# Designing a minibinder for a zinc finger/thioredoxin putative domain-containing protein

The target is a zinc finger/thioredoxin putative domain-containing protein from the FCB group.

Target sequence: MIVACPKCGKRYQVPDEKIGDAPRRLRCRNCSEIFTVAPSSTPPPQKPSSEPVEESSTARARRLARVLASDMVVYNKETVDKARREGNLAEVMCAEIDRSWQLWKSRFPEEAVNRSDLFRDALREILAAGSDDFDGWEP

Starting binder sequence: QPLTEEELREIFSKNAPVFRENPDDPKGNRLVLDRLYEEVMREKGIPPEEAREYIRRNALRFTRRFMDFLDSQ

In silico complex, binder last:
């Protein structure tokens, strides 16, 4: 991507990899000004409207799935820790998963039909800590 | 009731900006929300262990209520 120093206007070609997925502070080689550069996929600094940016239904569904999985771990820590060691998470946590699924489904009925992977991914990432306990999980 | 409807709405109002600004940090968001619940119950004289157990027993209901609050805003 191409960036410009806000003080002197000099332009630089900066590899997207060097910036990554978060804002970075760079030093202008011409005037030594330190300025922040955001990834090109980040919304531009332009404000196209005064309205708040509305989050998509799919993004909200993913977030709720992650909240529910995190709650299962936080409020059942000892049980989850034991089940992770024994490899029986799906069996041991079945009731909590079903209750959480019903809540998720009630709020995101379309995603429950065509994007159940969002819920399964949250189980894998958060409840199973990356293990494959839920790779075949279906509601 | 350890937490009334008006108390919940105030707690949710305080937590909503934190939740919106930190969409990928569910653990941090939970800590903020639970601290708000505990603070209100402490002011009402509820012992800390009783407050924590109440939060644990009601976690799904409170999550449902908070999501409803966010959708209504």
């Amino acid at each position: 991507m191409i960036v410009a120093c806000p003080k002197c206007g000099k332009r630089y070609q900066v590899p997207d990899e060097k910036i990554g997925d978060a804002p970075r502070r760079l030093r202008c080689r011409n005037c030594s000004e330190i300025f922040t550069v955001a990834p090109s996929s980040t919304p531009p600094p332009q404000k196209p409207s005064s309205e708040p940016v509305e989050e998509s239904s799919t993004a909200r569904a993913r977030r709720l799935a992650r909240v529910l999985a995190s709650d299962m771990v936080v409020y059942n820590k000892e049980t989850v820790d034991k089940a992770r060691r024994e490899g029986n998470l799906a069996e041991v946590m079945c009731a909590e998963i079903d209750r959480s699924w019903q809540l998720w489904k009630s709020r995101f009925p379309e995603e429950a039909v065509n994007r159940s992977d969002l819920f399964r991914d949250a189980l894998r990432e958060i409840l199973a800590a990356g293990s494959d306990d839920f790779d075949g999980w279906e509601p | 009731q350890p937490l009334t409807e008006e108390e919940l709405r105030e707690i949710f109002s305080k937590n909503a900006p934190v939740f919106r600004e930190n969409p990928d940090d569910p653990k941090g968001n939970r800590l903020v929300l639970d601290r708000l619940y505990e603070e209100v119950m402490r002011e009402k004289g509820i012992p800390p262990e009783e407050a924590r157990e109440y939060i644990r027993r009601n976690a799904l209901r409170f999550t449902r209520r908070f999501m409803d609050f966010l959708d209504s805003q």

All structures and binding effects described here are computed, and none has been measured.

## Contacts around target V67, Y75 and L64

The first variant, F19D+R56Q, gives a large predicted loss against the starting design. F19, in the binder's first helix, lies against target R63 and V67, while R56, in its third helix, rests on target Y75. The mutations replace an aromatic ring with a small acid and shorten the arginine. The variant has no reliable docked structure, so its new contacts are unknown, and either change could be responsible.

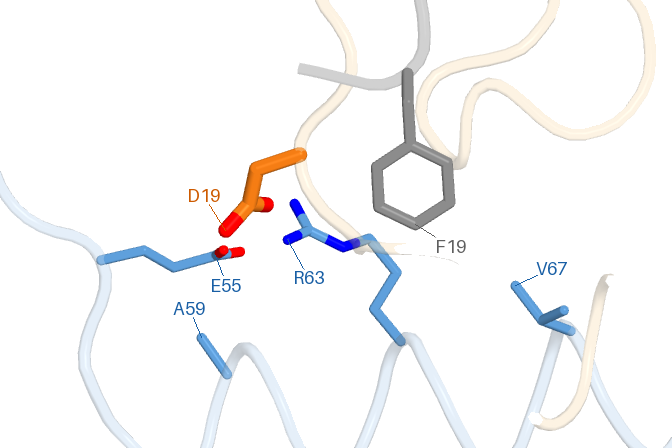
F19D laid onto the earlier pose near target R63 and V67, with the old side chain gray, the new one orange and target residues blue. Here and below, any dashes link polar atoms that lie close in one sampled model; a bond that most other predictions lack is treated as absent in the text.

With M67E, predicted binding falls sharply. Binder M67, in the third helix, touches target L64 and R107 and makes a backbone hydrogen bond to R107. Glutamate might seem a good partner for that arginine, but the binder cannot be placed with confidence. The likely cost is putting a charge against leucine, where methionine offers a flexible, nonpolar surface.

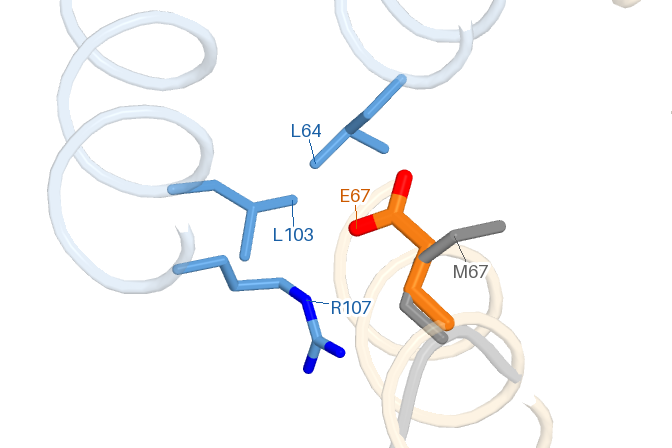
M67E laid onto the earlier pose beside target L64, L103 and R107.

R56L also brings a large predicted loss. Leucine is nonpolar and could in principle cover target Y75, yet no dependable pose emerges. Arginine's reach or its polar tip may matter here, and both leucine and the earlier glutamine are shorter and uncharged.

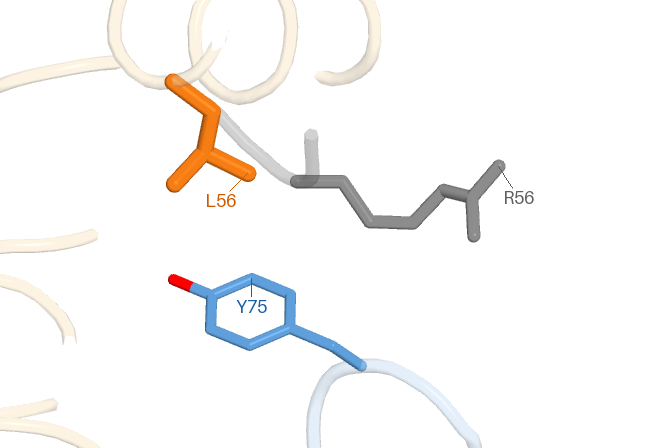
R56L laid onto the earlier pose next to target Y75.

For P26E+M67Y, the predicted loss is again large. Binder P26, in the second helix, sits against target R66, V67 and S70. This variant trades that compact ring for an acid and puts a rigid aromatic group where methionine met target L64. Its placement is uncertain, and the two effects cannot be separated.

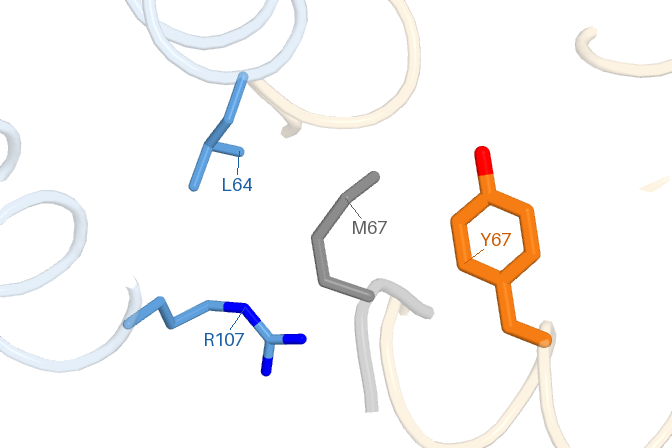
M67Y laid onto the earlier pose beside target L64 and R107.

## The third helix, facing target L103 and R107

D71S produces a large predicted loss. Binder D71 forms a salt bridge with target R107, which the short, neutral serine cannot reproduce. No convincing complex is modelled, suggesting that this charge pair helps hold the helix in place.

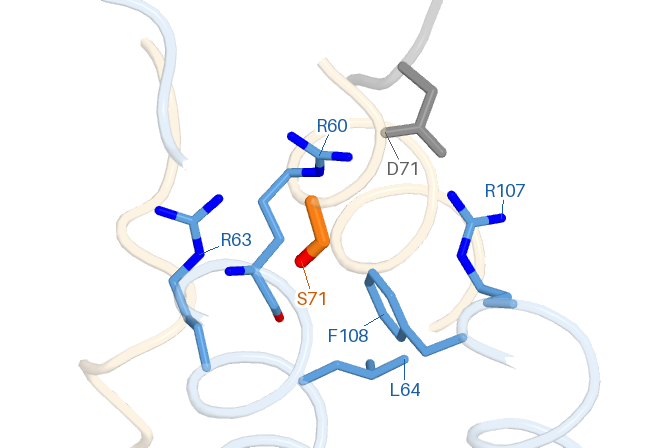
D71S laid onto the earlier pose, with target R107 and nearby R60, R63, L64 and F108.

The pair F19Y+L60N leads to a steep loss in predicted binding. Tyrosine adds only a hydroxyl to the ring facing target R63 and V67, whereas asparagine makes a polar residue of binder L60, which leans on target R99. The second change is chemically the harsher, but with no trustworthy pose and two mutations, this variant cannot assign the blame.

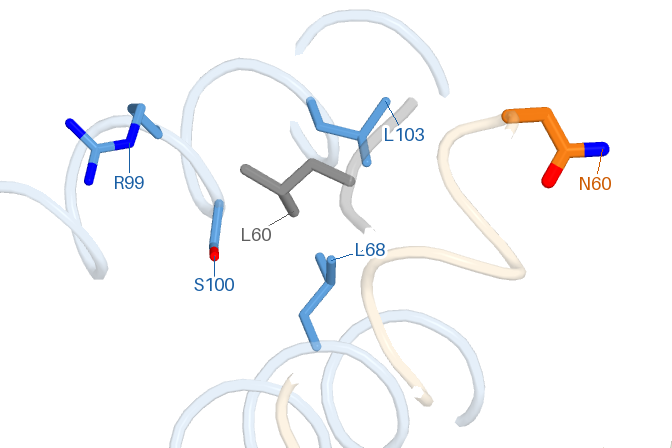
L60N laid onto the earlier pose among target L68, R99, S100 and L103.

On its own, L60W yields a large predicted loss. Tryptophan keeps the position hydrophobic but is much bulkier than the leucine beside target R99, and the docking becomes unreliable. Taken with the asparagine variant, this suggests that the site needs a nonpolar side chain of modest size.

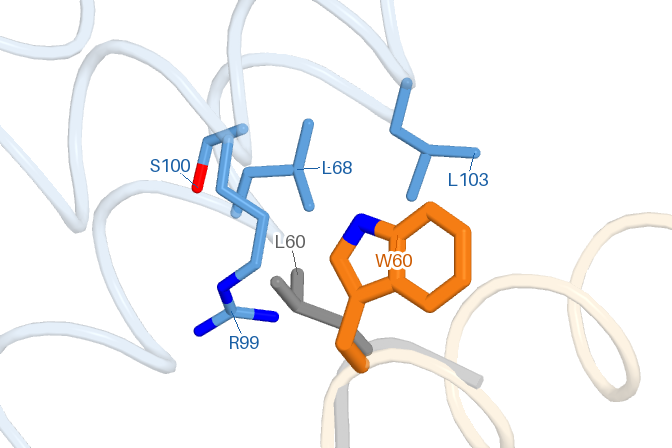
L60W with target L68, R99, S100 and L103.

A large predicted loss follows D68L as well. Binder D68 is the other acid paired with target R107, and leucine cannot form that salt bridge. The model finds no firm placement even though binder D71 remains, so one acid apparently cannot do the work of both.

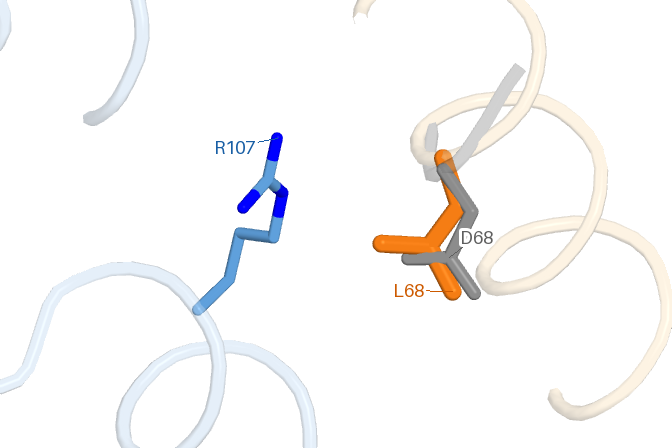
D68L beside target R107.

T63Y+D68G comes out as a large predicted loss. Binder T63 hydrogen-bonds to target D71, and tyrosine would carry its hydroxyl much farther from the backbone. Glycine removes the D68 salt bridge to target R107 and tends to destabilize helices. The pose is unresolved, and since losing D68 was already costly, little can be concluded about T63Y itself.

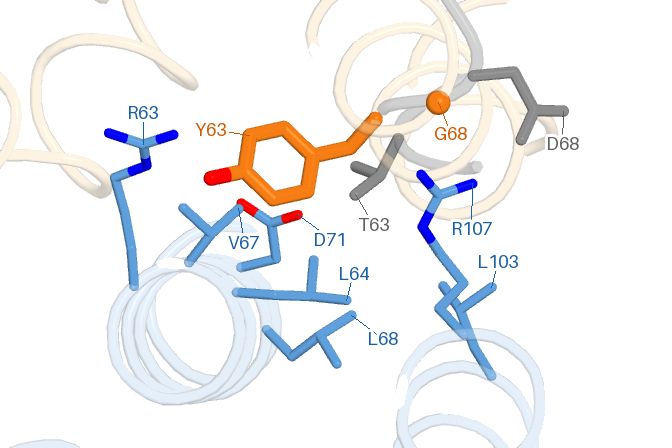
T63Y+D68G laid onto the earlier pose, with target residues including D71 and R107.

Predicted binding drops steeply with M67D. Aspartate has even less nonpolar surface than glutamate to offer target L64 in place of methionine, and again no credible pose results. Being close to target R107 is evidently not enough to make a position suit an acid.

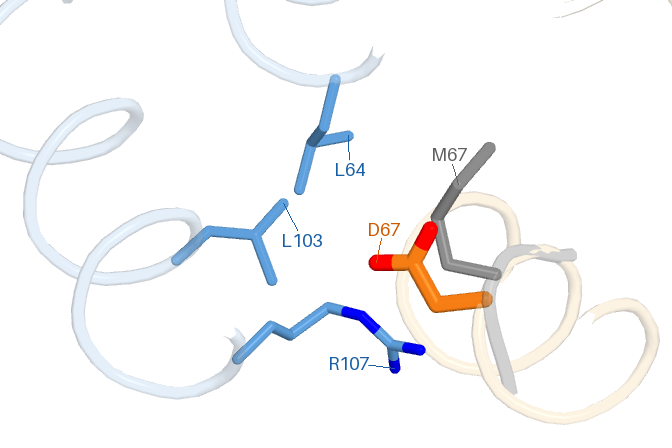
M67D laid onto the earlier pose beside target L64, L103 and R107.

I55V+M67E registers a large predicted loss. Valine trims one carbon from binder I55, which touches target Y75, and glutamate again replaces the methionine beside target L64. The binder's placement is undetermined. M67E alone does similar damage, so the effect of valine stays hidden.

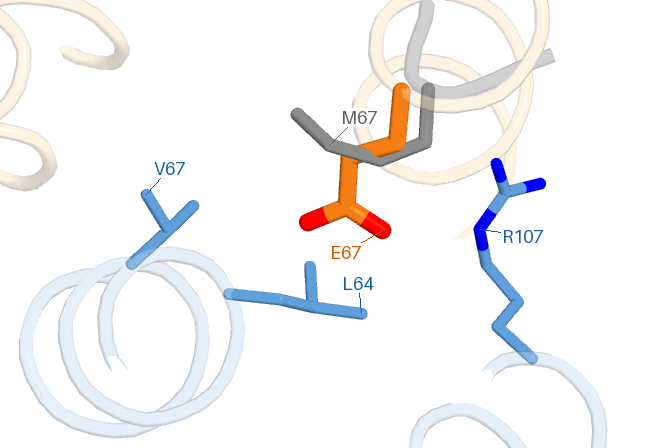
M67E laid onto the earlier pose near target L64, V67 and R107.

## The second helix and the loop before it

Combining P26R+I55Y causes a large predicted loss. Arginine brings a positive charge to the binder position next to target R66, and tyrosine enlarges the side chain against target Y75. Repulsion and crowding are both plausible, but no well-defined complex is available to distinguish them.

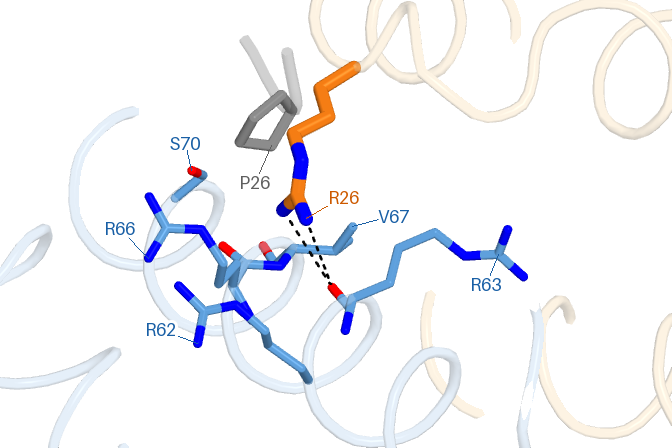
P26R with target R62, R63, R66, V67 and S70.

P26Y leaves predicted binding about the same. Where proline met target R66, V67 and S70, tyrosine only grazes S70, and binder F19 also loses contact with target V67. The contacts do not explain why this costs so little, but proline is evidently not essential. The mutation is not kept, and the starting sequence remains the best design so far.

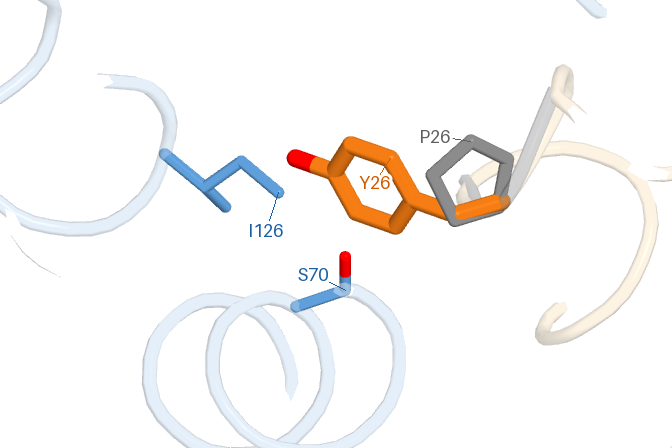
P26Y with target S70 and I126, the old binder laid onto the new pose.

P23L gives a large predicted gain. In the loop between the binder's first two helices, P23 only brushes target R63, while leucine settles against it. Arginine has a stretch of nonpolar carbons beneath its charged tip, and leucine probably reaches far enough to cover them. Replacing proline may also let the loop adjust. Although binder F19 loses its contacts with target R63 and V67, this variant becomes the best design so far.

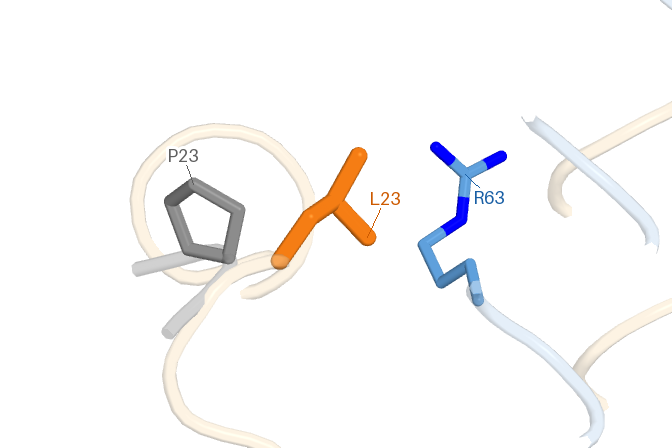
P23L beside target R63, the old binder laid onto the new pose.

Added to P23L, D34L produces a clear predicted gain. Binder D34, in the second helix, touches target Y75 and hydrogen-bonds to it. Leucine gives up that bond but lies against both V74 and Y75. The binder shifts, and its R30 loses a hydrogen bond and packing with target Y75. Covering two neighboring hydrophobic side chains seems to be worth more than those lost interactions, and D34L is carried forward.

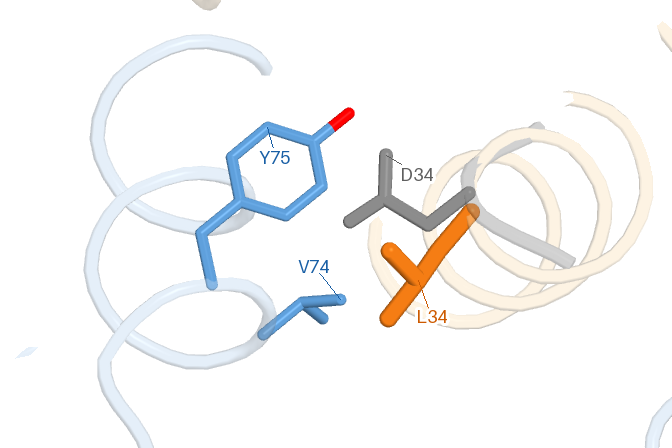
D34L beside target V74 and Y75, the old binder laid onto the new pose.

On the best design so far, P23L+D34L, the mutations F19Y+N29P bring a clear predicted gain. By now binder F19 has no consistent contact with the target, and tyrosine restores packing on target R63 and V67. Binder N29, in the second helix, hydrogen-bonds to target R27, whereas proline makes no lasting contact. The pose shifts, and binder M67 gains a contact with target V67.

The restored aromatic packing may explain the gain, or proline may help by reshaping the helix. Neither mutation is tested alone, and both are kept. This result makes L60N the likelier culprit in F19Y+L60N, although the surrounding sequence differs.

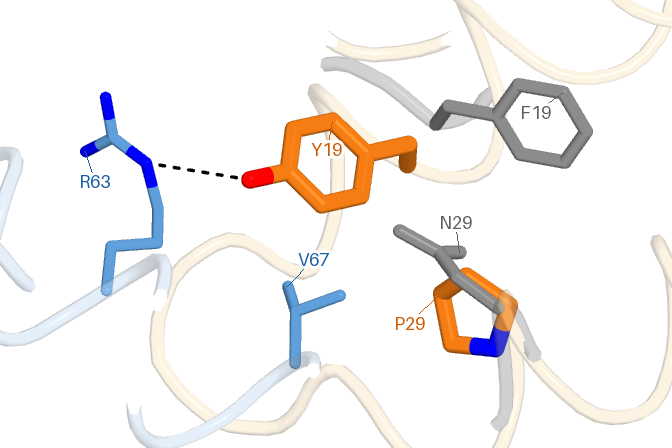
F19Y+N29P with target R63 and V67, the old binder laid onto the new pose.

## What the target wants from a binder

The best design overall is F19Y+P23L+N29P+D34L, with a large predicted gain over the start and a confidently modelled interface.

Final binder sequence: QPLTEEELREIFSKNAPVYRENLDDPKGPRLVLLRLYEEVMREKGIPPEEAREYIRRNALRFTRRFMDFLDSQ

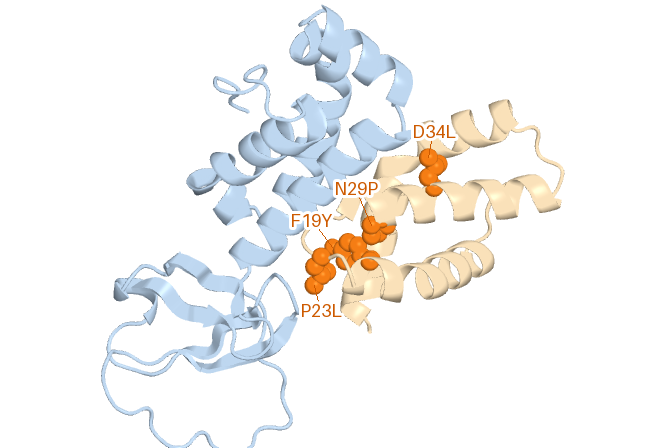
The final complex, with the target pale blue, the binder pale orange and the side chains that differ from the start as orange spheres.

The predictions favor nonpolar coverage of the target helix running from R63 to Y75. Binder L23 and Y19 cover target R63, with Y19 also reaching V67. Binder L31 and L34 meet target V74, while L34, I55 and A59 surround target Y75. The two single mutations with predicted gains both place a leucine on this helix.

They also favor keeping the binder's third helix as it is. Its D68 and D71 both form salt bridges with target R107, and each appears to need its negative charge. M67 suits target L64 and V67, and L60 fits against target R99, S100 and L103. Arginine is favored at binder position 56, where it hydrogen-bonds to the backbone of target Y75 in the final model. Target D71 is paired with binder R30 and T63, though neither is tested in isolation.

The changes to avoid, according to the predictions, are an acid at binder position 67, a bulky tryptophan at 60, leucine at 56 and the loss of either acid facing target R107. A polar residue at 60 is also suspect. Although this surface is rich in arginine, the models favor a mix of partners for it: acids for the charged tip of target R107, and nonpolar side chains alongside target R63 and R99.